The target is a GIY-YIG domain-containing protein from Lactobacillales: METSKYYVYILLCNDKTFYTGTSNNVKKRVATHNAGKGAKYTKTRRPVKLMYTEELENKSQALKREIAIKKLSRLQKENLLKSNGINWRDYLIS

The starting binder is a nanobody, numbered sequentially along its chain: QVQLQESGGGLVQAGGSLRLSCAASGTDIRLYSMGWYRQAPGKERELVAGILSPNLTEYADSVKSRFTISRDNAKNTVYLQMNSLKPEDTAVYYCAADYLSNGRPDYWGQGTQVTVSS

The predicted pose of the binder on its target:
């Protein structure tokens, strides 16, 4: 395995809910979600948009971080995004 | 109605630098994974650099550490800073907007020629 980096990511779903996951290849994972082959939750809420990524040293650290993020309230997740310069409402601007 | 307009291409000697710009109109670049692709004569179009999210970028191995993609949301513009240019970088460079982040851009610019002489 030539890559050891893992990421936690947050998607904006079409119904404006957030989805948190992990991957070592976020681009491929987002494409898989939008093809309807990702997760049951996102399949019915496509298209999904990648908002946030966070790099972790390995898969174990990424999974722990994913659990921590999933425990956050919606407001706390919005604050996490904002502290990283991401306003989720910007994805609704046309 | 969505338009992507590249600029900044030209002729440069090996080892030199260029900065490409891609001005978008008819949409907001924040809605897309913005990227730069290139196509050399006789070759397939390839991804050079992409902004997948506000804090995730990707680069082709052949340009890693030499090229930097960036964007200015207020100007609705994406940039490609190309340093340490090589003759192998000679190509038409295209700006692209990818709504689903699936590697199949919805909009393309018309391209700008970059020629690197030895």
């Amino acid at each position: 395995m030539e890559t050891s980096k893992y990421y936690v990511y947050i998607l904006l779903c079409n119904d404006k809910t957030f989805y948190t996951g992990t991957s070592n290849n976020v681009k491929k994972r987002v494409a898989t979600h939008n093809a309807g082959k990702g997760a049951k939750y996102t399949k019915t809420r496509r298209p999904v948009k990648l908002m946030y990524t966070e790099e972790l040293e390995n898969k174990s650290q990424a999974l722990k971080r994913e659990i921590a993020i999933k425990k956050l309230s919606r407001l706390q997740k919005e604050n996490l995004l904002k502290s990283n310069g991401i306003n989720w409402r910007d994805y609704l601007i046309s | 109605q969505v338009q992507l307009q590249e600029s900044g291409g030209g002729l440069v000697q090996a080892g030199g630098s260029l900065r490409l710009s891609c001005a978008a109109s008819g949409t907001d670049i924040r809605l897309y994974s913005m990227g730069w692709y290139r196509q050399a004569p006789g070759k397939e179009r390839e991804l050079v650099a992409g902004i997948l999210s506000p804090n995730l970028t990707e680069y082709a191995d052949s340009v890693k550490s030499r090229f930097t993609i960036s964007r200015d949301n207020a100007k609705n513009t994406v940039y490609l800073q190309m340093n340490s240019l090589k003759p192998e970088d000679t190509a038409v460079y295209y700006c692209a907007a990818d709504y689903l982040s699936n590697g199949r851009p919805d909009y393309w610019g018309q391209g700008t020629q970059v020629t690197v002489s030895s």

All structures and binding outcomes here are computed predictions, not experimental measurements.

If N55I and Y99W are made in the starting binder, binding is likely to be far poorer. In the parent, Asn55 of CDR2 hydrogen-bonds to the target's strand residue Thr53, and Tyr99 of CDR3 rests against target Lys49. The variant cannot be placed with confidence. Isoleucine's inability to form side-chain hydrogen bonds may matter, but so may the bulk of tryptophan.

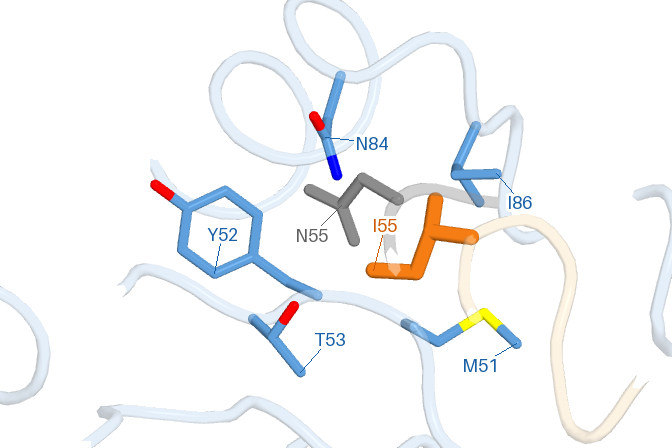
N55I near target Met51, Tyr52, Thr53, Asn84 and Ile86, with the old side chain gray, the new one orange and target residues blue. In every panel, a dashed line is a polar contact in that particular model; only those that persist from model to model count as bonds in the text.

The pair L52E and N55Y is predicted to reduce affinity sharply. Binder Leu52 lies against target Lys27, which already forms a salt bridge with binder Glu58. Another acid might seem to suit that lysine, but no reliable complex emerges, and neither replacement can be blamed alone.

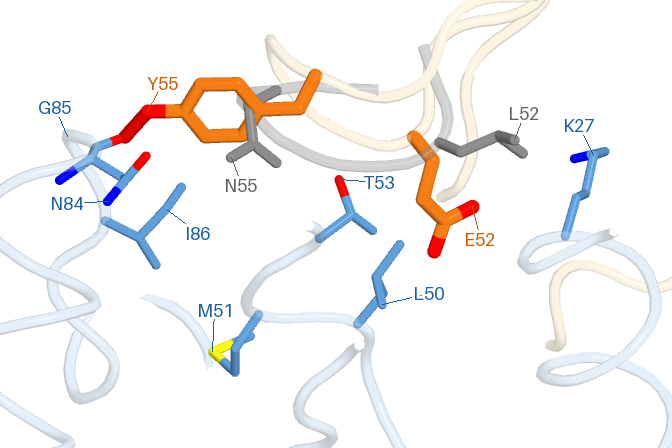
L52E and N55Y, with target residues including Lys27, Leu50 and Thr53.

The modelled affinity conferred by L52F with Y99N falls far below the parent's. A rigid ring replaces the leucine beside target Lys27, while a short amide replaces the ring against target Lys49. Crowding and lost packing are both plausible, though there is no dependable structure to check.

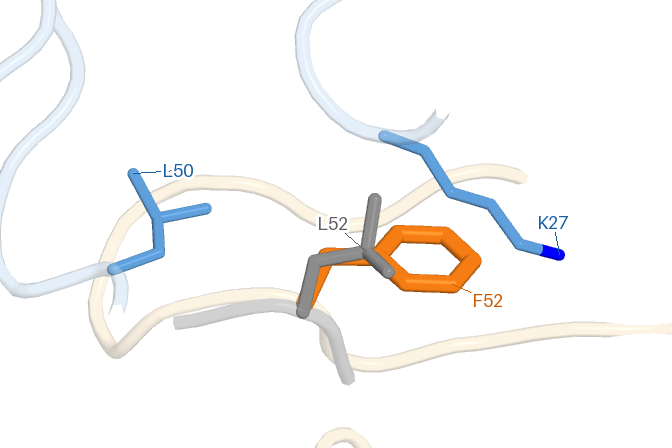
L52F beside target Lys27 and Leu50.

With Y99E and S101W, binding is likely to be poorer. Binder Ser101 only grazes the target helix bearing Lys27, Val30 and Ala31, whereas tryptophan settles against target Val30 and Lys49. Glu99, however, keeps no stable contact, and binder Leu56 leaves target Val26. The added packing apparently does not cover these losses.

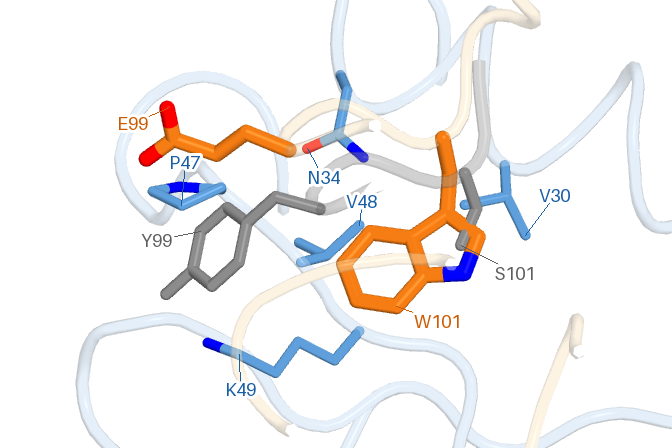
Y99E and S101W with target Val30, Asn34, Pro47, Val48 and Lys49.

Together, P54R and S101A are computed to be strongly affinity-reducing. The parent's Pro54 touches target Ile86, and the variant has no convincing placement. Arginine brings charge to a nonpolar contact and removes proline's restraint on the loop, which could explain the loss, although alanine's share is unknown.

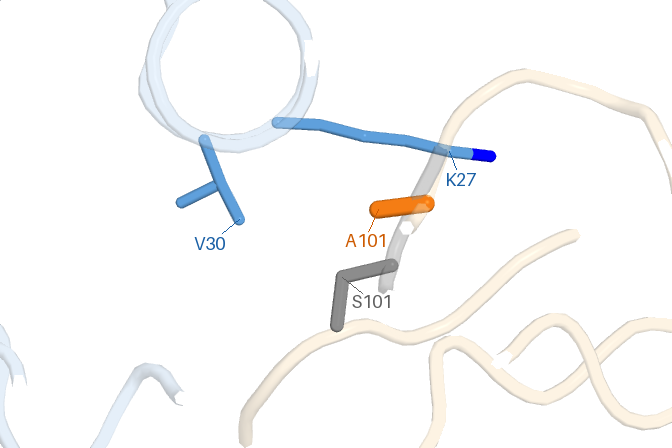
S101A near target Lys27 and Val30.

The affinity expected from R30S with Y99D trails the parent's by a wide margin. The replacements remove the CDR1 arginine that pairs with target Asp90 and the ring that lies on target Lys49. The resulting complex is too uncertain to show which matters.

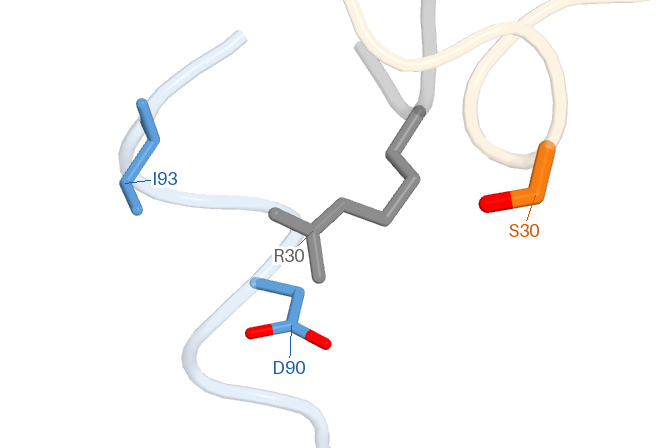
R30S near target Asp90 and Ile93.

If L56N is made alone, binding is likely to be much poorer. Binder Leu56 sits against target Val26 and Thr53, and with asparagine the binder finds no reliable position. The two side chains are similar in size, so the result suggests that this site needs a nonpolar surface.

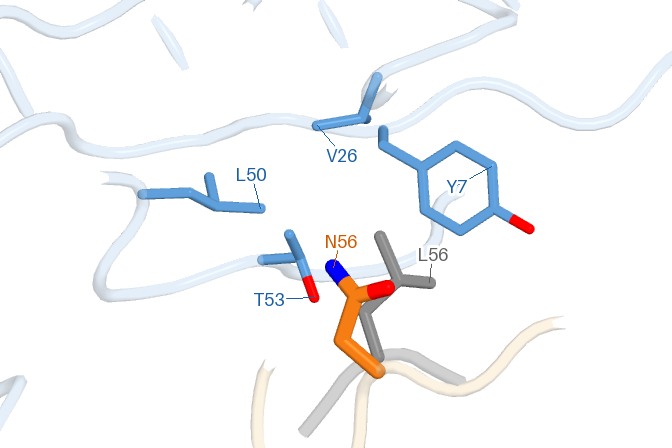
L56N laid onto the parent's pose, with target Tyr7, Val26, Leu50 and Thr53.

The CDR2 pair L52I and S53V is predicted to enhance affinity, and it becomes the parent. Ile52 keeps the contact with target Lys27. Val53 retains serine's contact with target Leu50, adds Met51, and gains a backbone hydrogen bond to target Thr53. The binder shifts, bringing its Pro54 against target Tyr52, while its Arg30 trades the Asp90 salt bridge for a backbone hydrogen bond to target Tyr91. A closer fit along the target strand probably helps, though the credit cannot be divided between the replacements.

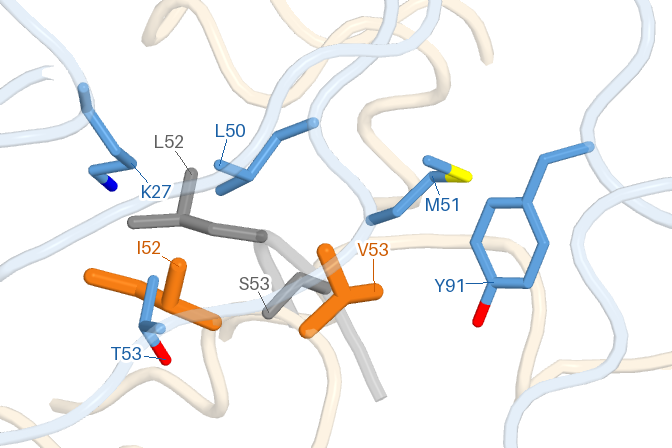
L52I and S53V with target Lys27, Leu50, Met51, Thr53 and Tyr91.

The computed affinity with S101D and N102S lies far below that of this new parent. In CDR3, Ser101 touches target Leu50 and Asn102 meets target Val30 and Ala31. After replacement, Asp101 lies against target Lys27 without a salt bridge, and Ser102 has no lasting contact. The binder shifts again and its Val53 loses target Met51, which may undo part of the previous gain.

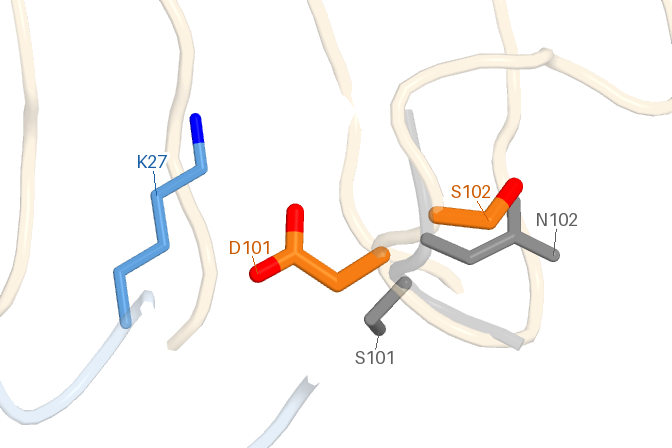
S101D and N102S near target Lys27, with the parent laid onto the new pose.

If Y99E is made by itself, binding is likely to be poorer. The parent's Tyr99 lies along target Lys49, makes a backbone hydrogen bond to it, and also bonds to the backbone of target Leu92. Glutamate keeps the packing and forms a salt bridge with Lys49, but those hydrogen bonds disappear, as does the one from binder Leu31 to Lys49. An ion pair seems to be worth less here than the network that tyrosine supports.

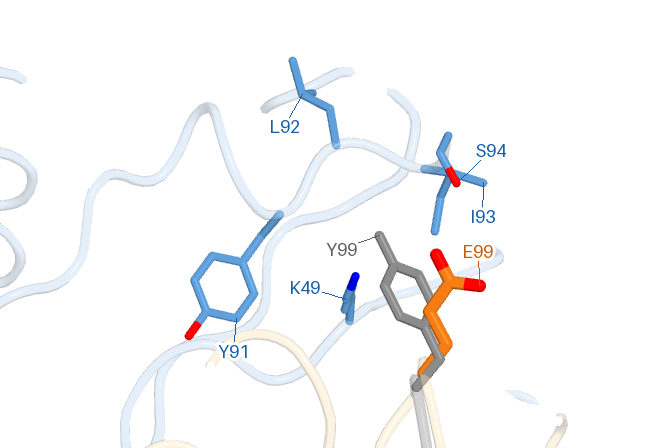
Y99E with target Lys49, Tyr91, Leu92, Ile93 and Ser94.

Combining L31N with L56F is modelled as a large loss of affinity. Binder Leu31 contacts target Asp90 and Tyr91, and binder Leu56 now rests on target Tyr7 and Thr53. No trustworthy complex is obtained. Polarity at 31 or excess bulk at 56 could be responsible.

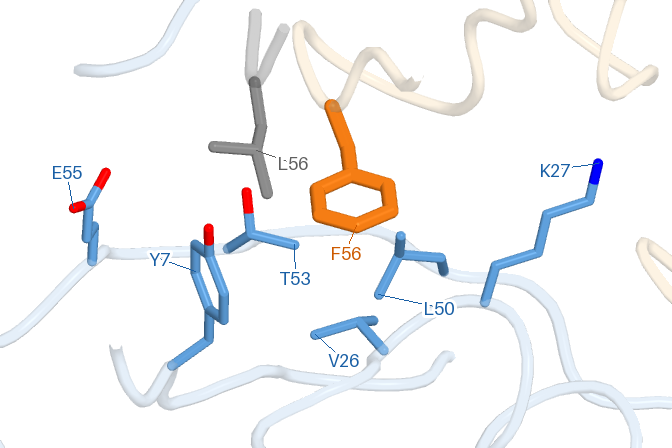
L56F among target residues including Tyr7, Val26 and Thr53.

The predicted affinity conferred by V53M exceeds the parent's, and the replacement is carried forward. Methionine stays on target Leu50, reaches Tyr91 in place of Met51, and adds a hydrogen bond between its own backbone and that of target Thr53. Its long, flexible side chain may fill this hydrophobic patch while letting the main chains align.

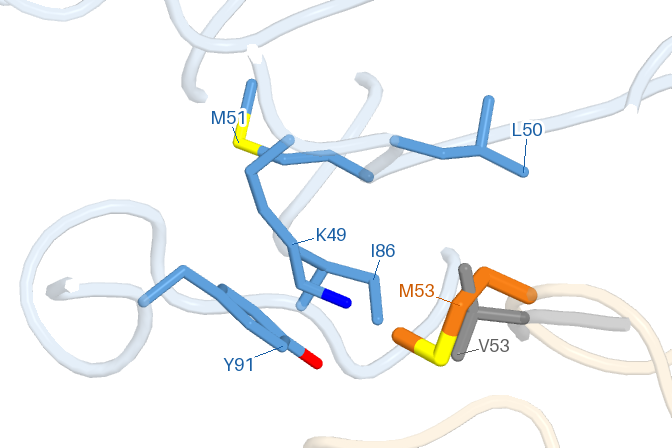
V53M with target Lys49, Leu50, Met51, Ile86 and Tyr91.

With Y99S and S101W, binding is expected to be far weaker. Serine is too small to reproduce Tyr99's packing on target Lys49 and Leu92, and tryptophan may crowd the spot where binder Ser101 meets target Leu50. Both explanations are tentative, since the variant's position is unresolved.

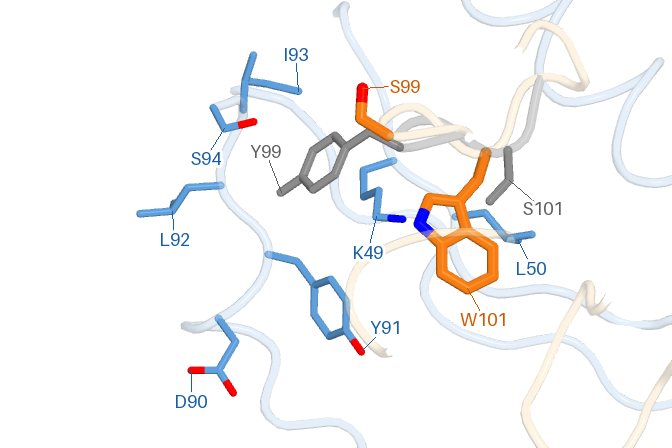
Y99S and S101W laid onto the parent's pose, near target residues including Lys49, Leu50 and Leu92.

L56A is predicted to be an affinity-reducing change. Leucine's contact with target Tyr7 is lost, and the alanine, along with binder Ile52 and Pro54, meets target Thr53. Taken with the L56N round, this suggests that position 56 needs reach as well as hydrophobicity.

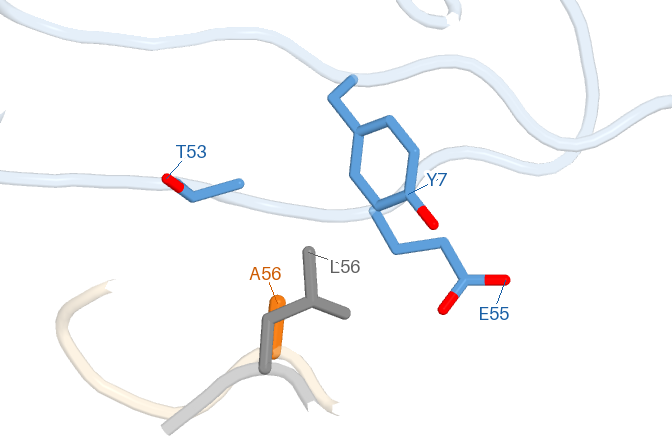
L56A with target Tyr7, Thr53 and Glu55.

The modelled affinity from R30S with N102G surpasses the parent's, and both replacements are kept. Arg30's backbone hydrogen bond to target Tyr91 goes, as does Asn102's packing on target Val30 and Ala31. The smaller residues only skim the target, while binder Leu100 gains contact with target Pro47. These contacts do not readily explain the improvement, though glycine may let CDR3 settle more comfortably.

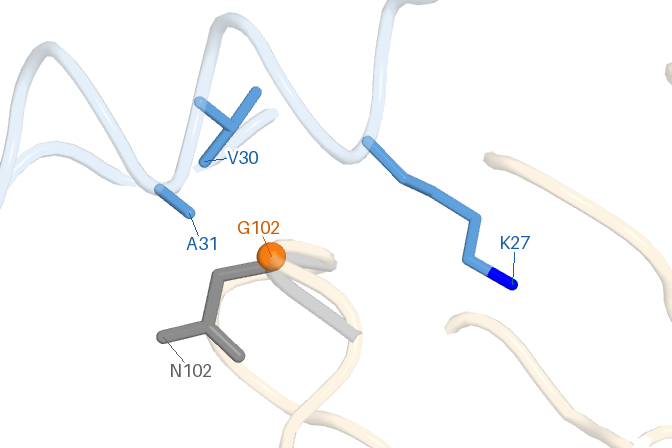
N102G beside target Lys27, Val30 and Ala31.

If S30M and M53Y are made, binding is likely to be far poorer. Both enlarge a binder side chain, one at the fringe of the interface and one against target Leu50, and no credible complex results. A rigid ring at 53 might disrupt backbone pairing with target Thr53, but its effect is not isolated.

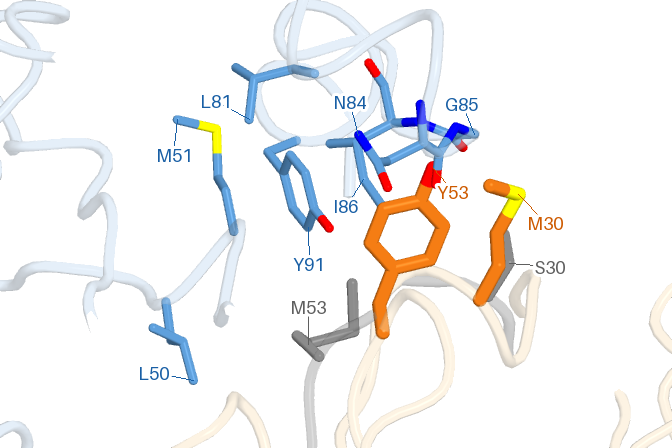
S30M and M53Y laid onto the parent's pose, with target residues including Leu50, Met51, Ile86 and Tyr91.

The best design carries R30S, L52I, S53M and N102G, and is predicted to bind far better than the starting nanobody, with a confidently modelled interface: QVQLQESGGGLVQAGGSLRLSCAASGTDISLYSMGWYRQAPGKERELVAGIIMPNLTEYADSVKSRFTISRDNAKNTVYLQMNSLKPEDTAVYYCAADYLSGGRPDYWGQGTQVTVSS

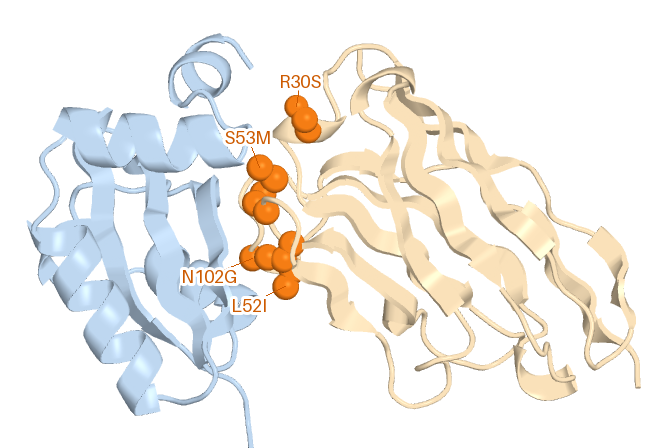
The final complex, with the target pale blue, the binder pale orange and the side chains that differ from the start as orange spheres.

The predictions favor a binder that hydrogen-bonds along the target strand from Lys49 to Thr53, using the backbones of its Leu31, Met53, Tyr99 and Leu100, and surrounds those bonds with nonpolar packing. Single replacements give the firmest guidance: flexible methionine at 53 against target Leu50, leucine at 56 reaching target Tyr7, and tyrosine at 99 along target Lys49. The best model also keeps binder Leu31 on target Asp90 and Tyr91, Pro54 on target Tyr52 and Ile86, and Ile52 and the acidic Glu58 at target Lys27.

Small residues at binder positions 30, 101 and 102 are favored, although that evidence comes from paired replacements, and the salt bridge to target Asp90 appears dispensable. The predictions argue against shortening Leu56, making it polar, or exchanging Tyr99 for an acid merely because a lysine is near. Less certainly, they also discourage replacing Asn55 or adding aromatic bulk at 52, 53, 56 or 101.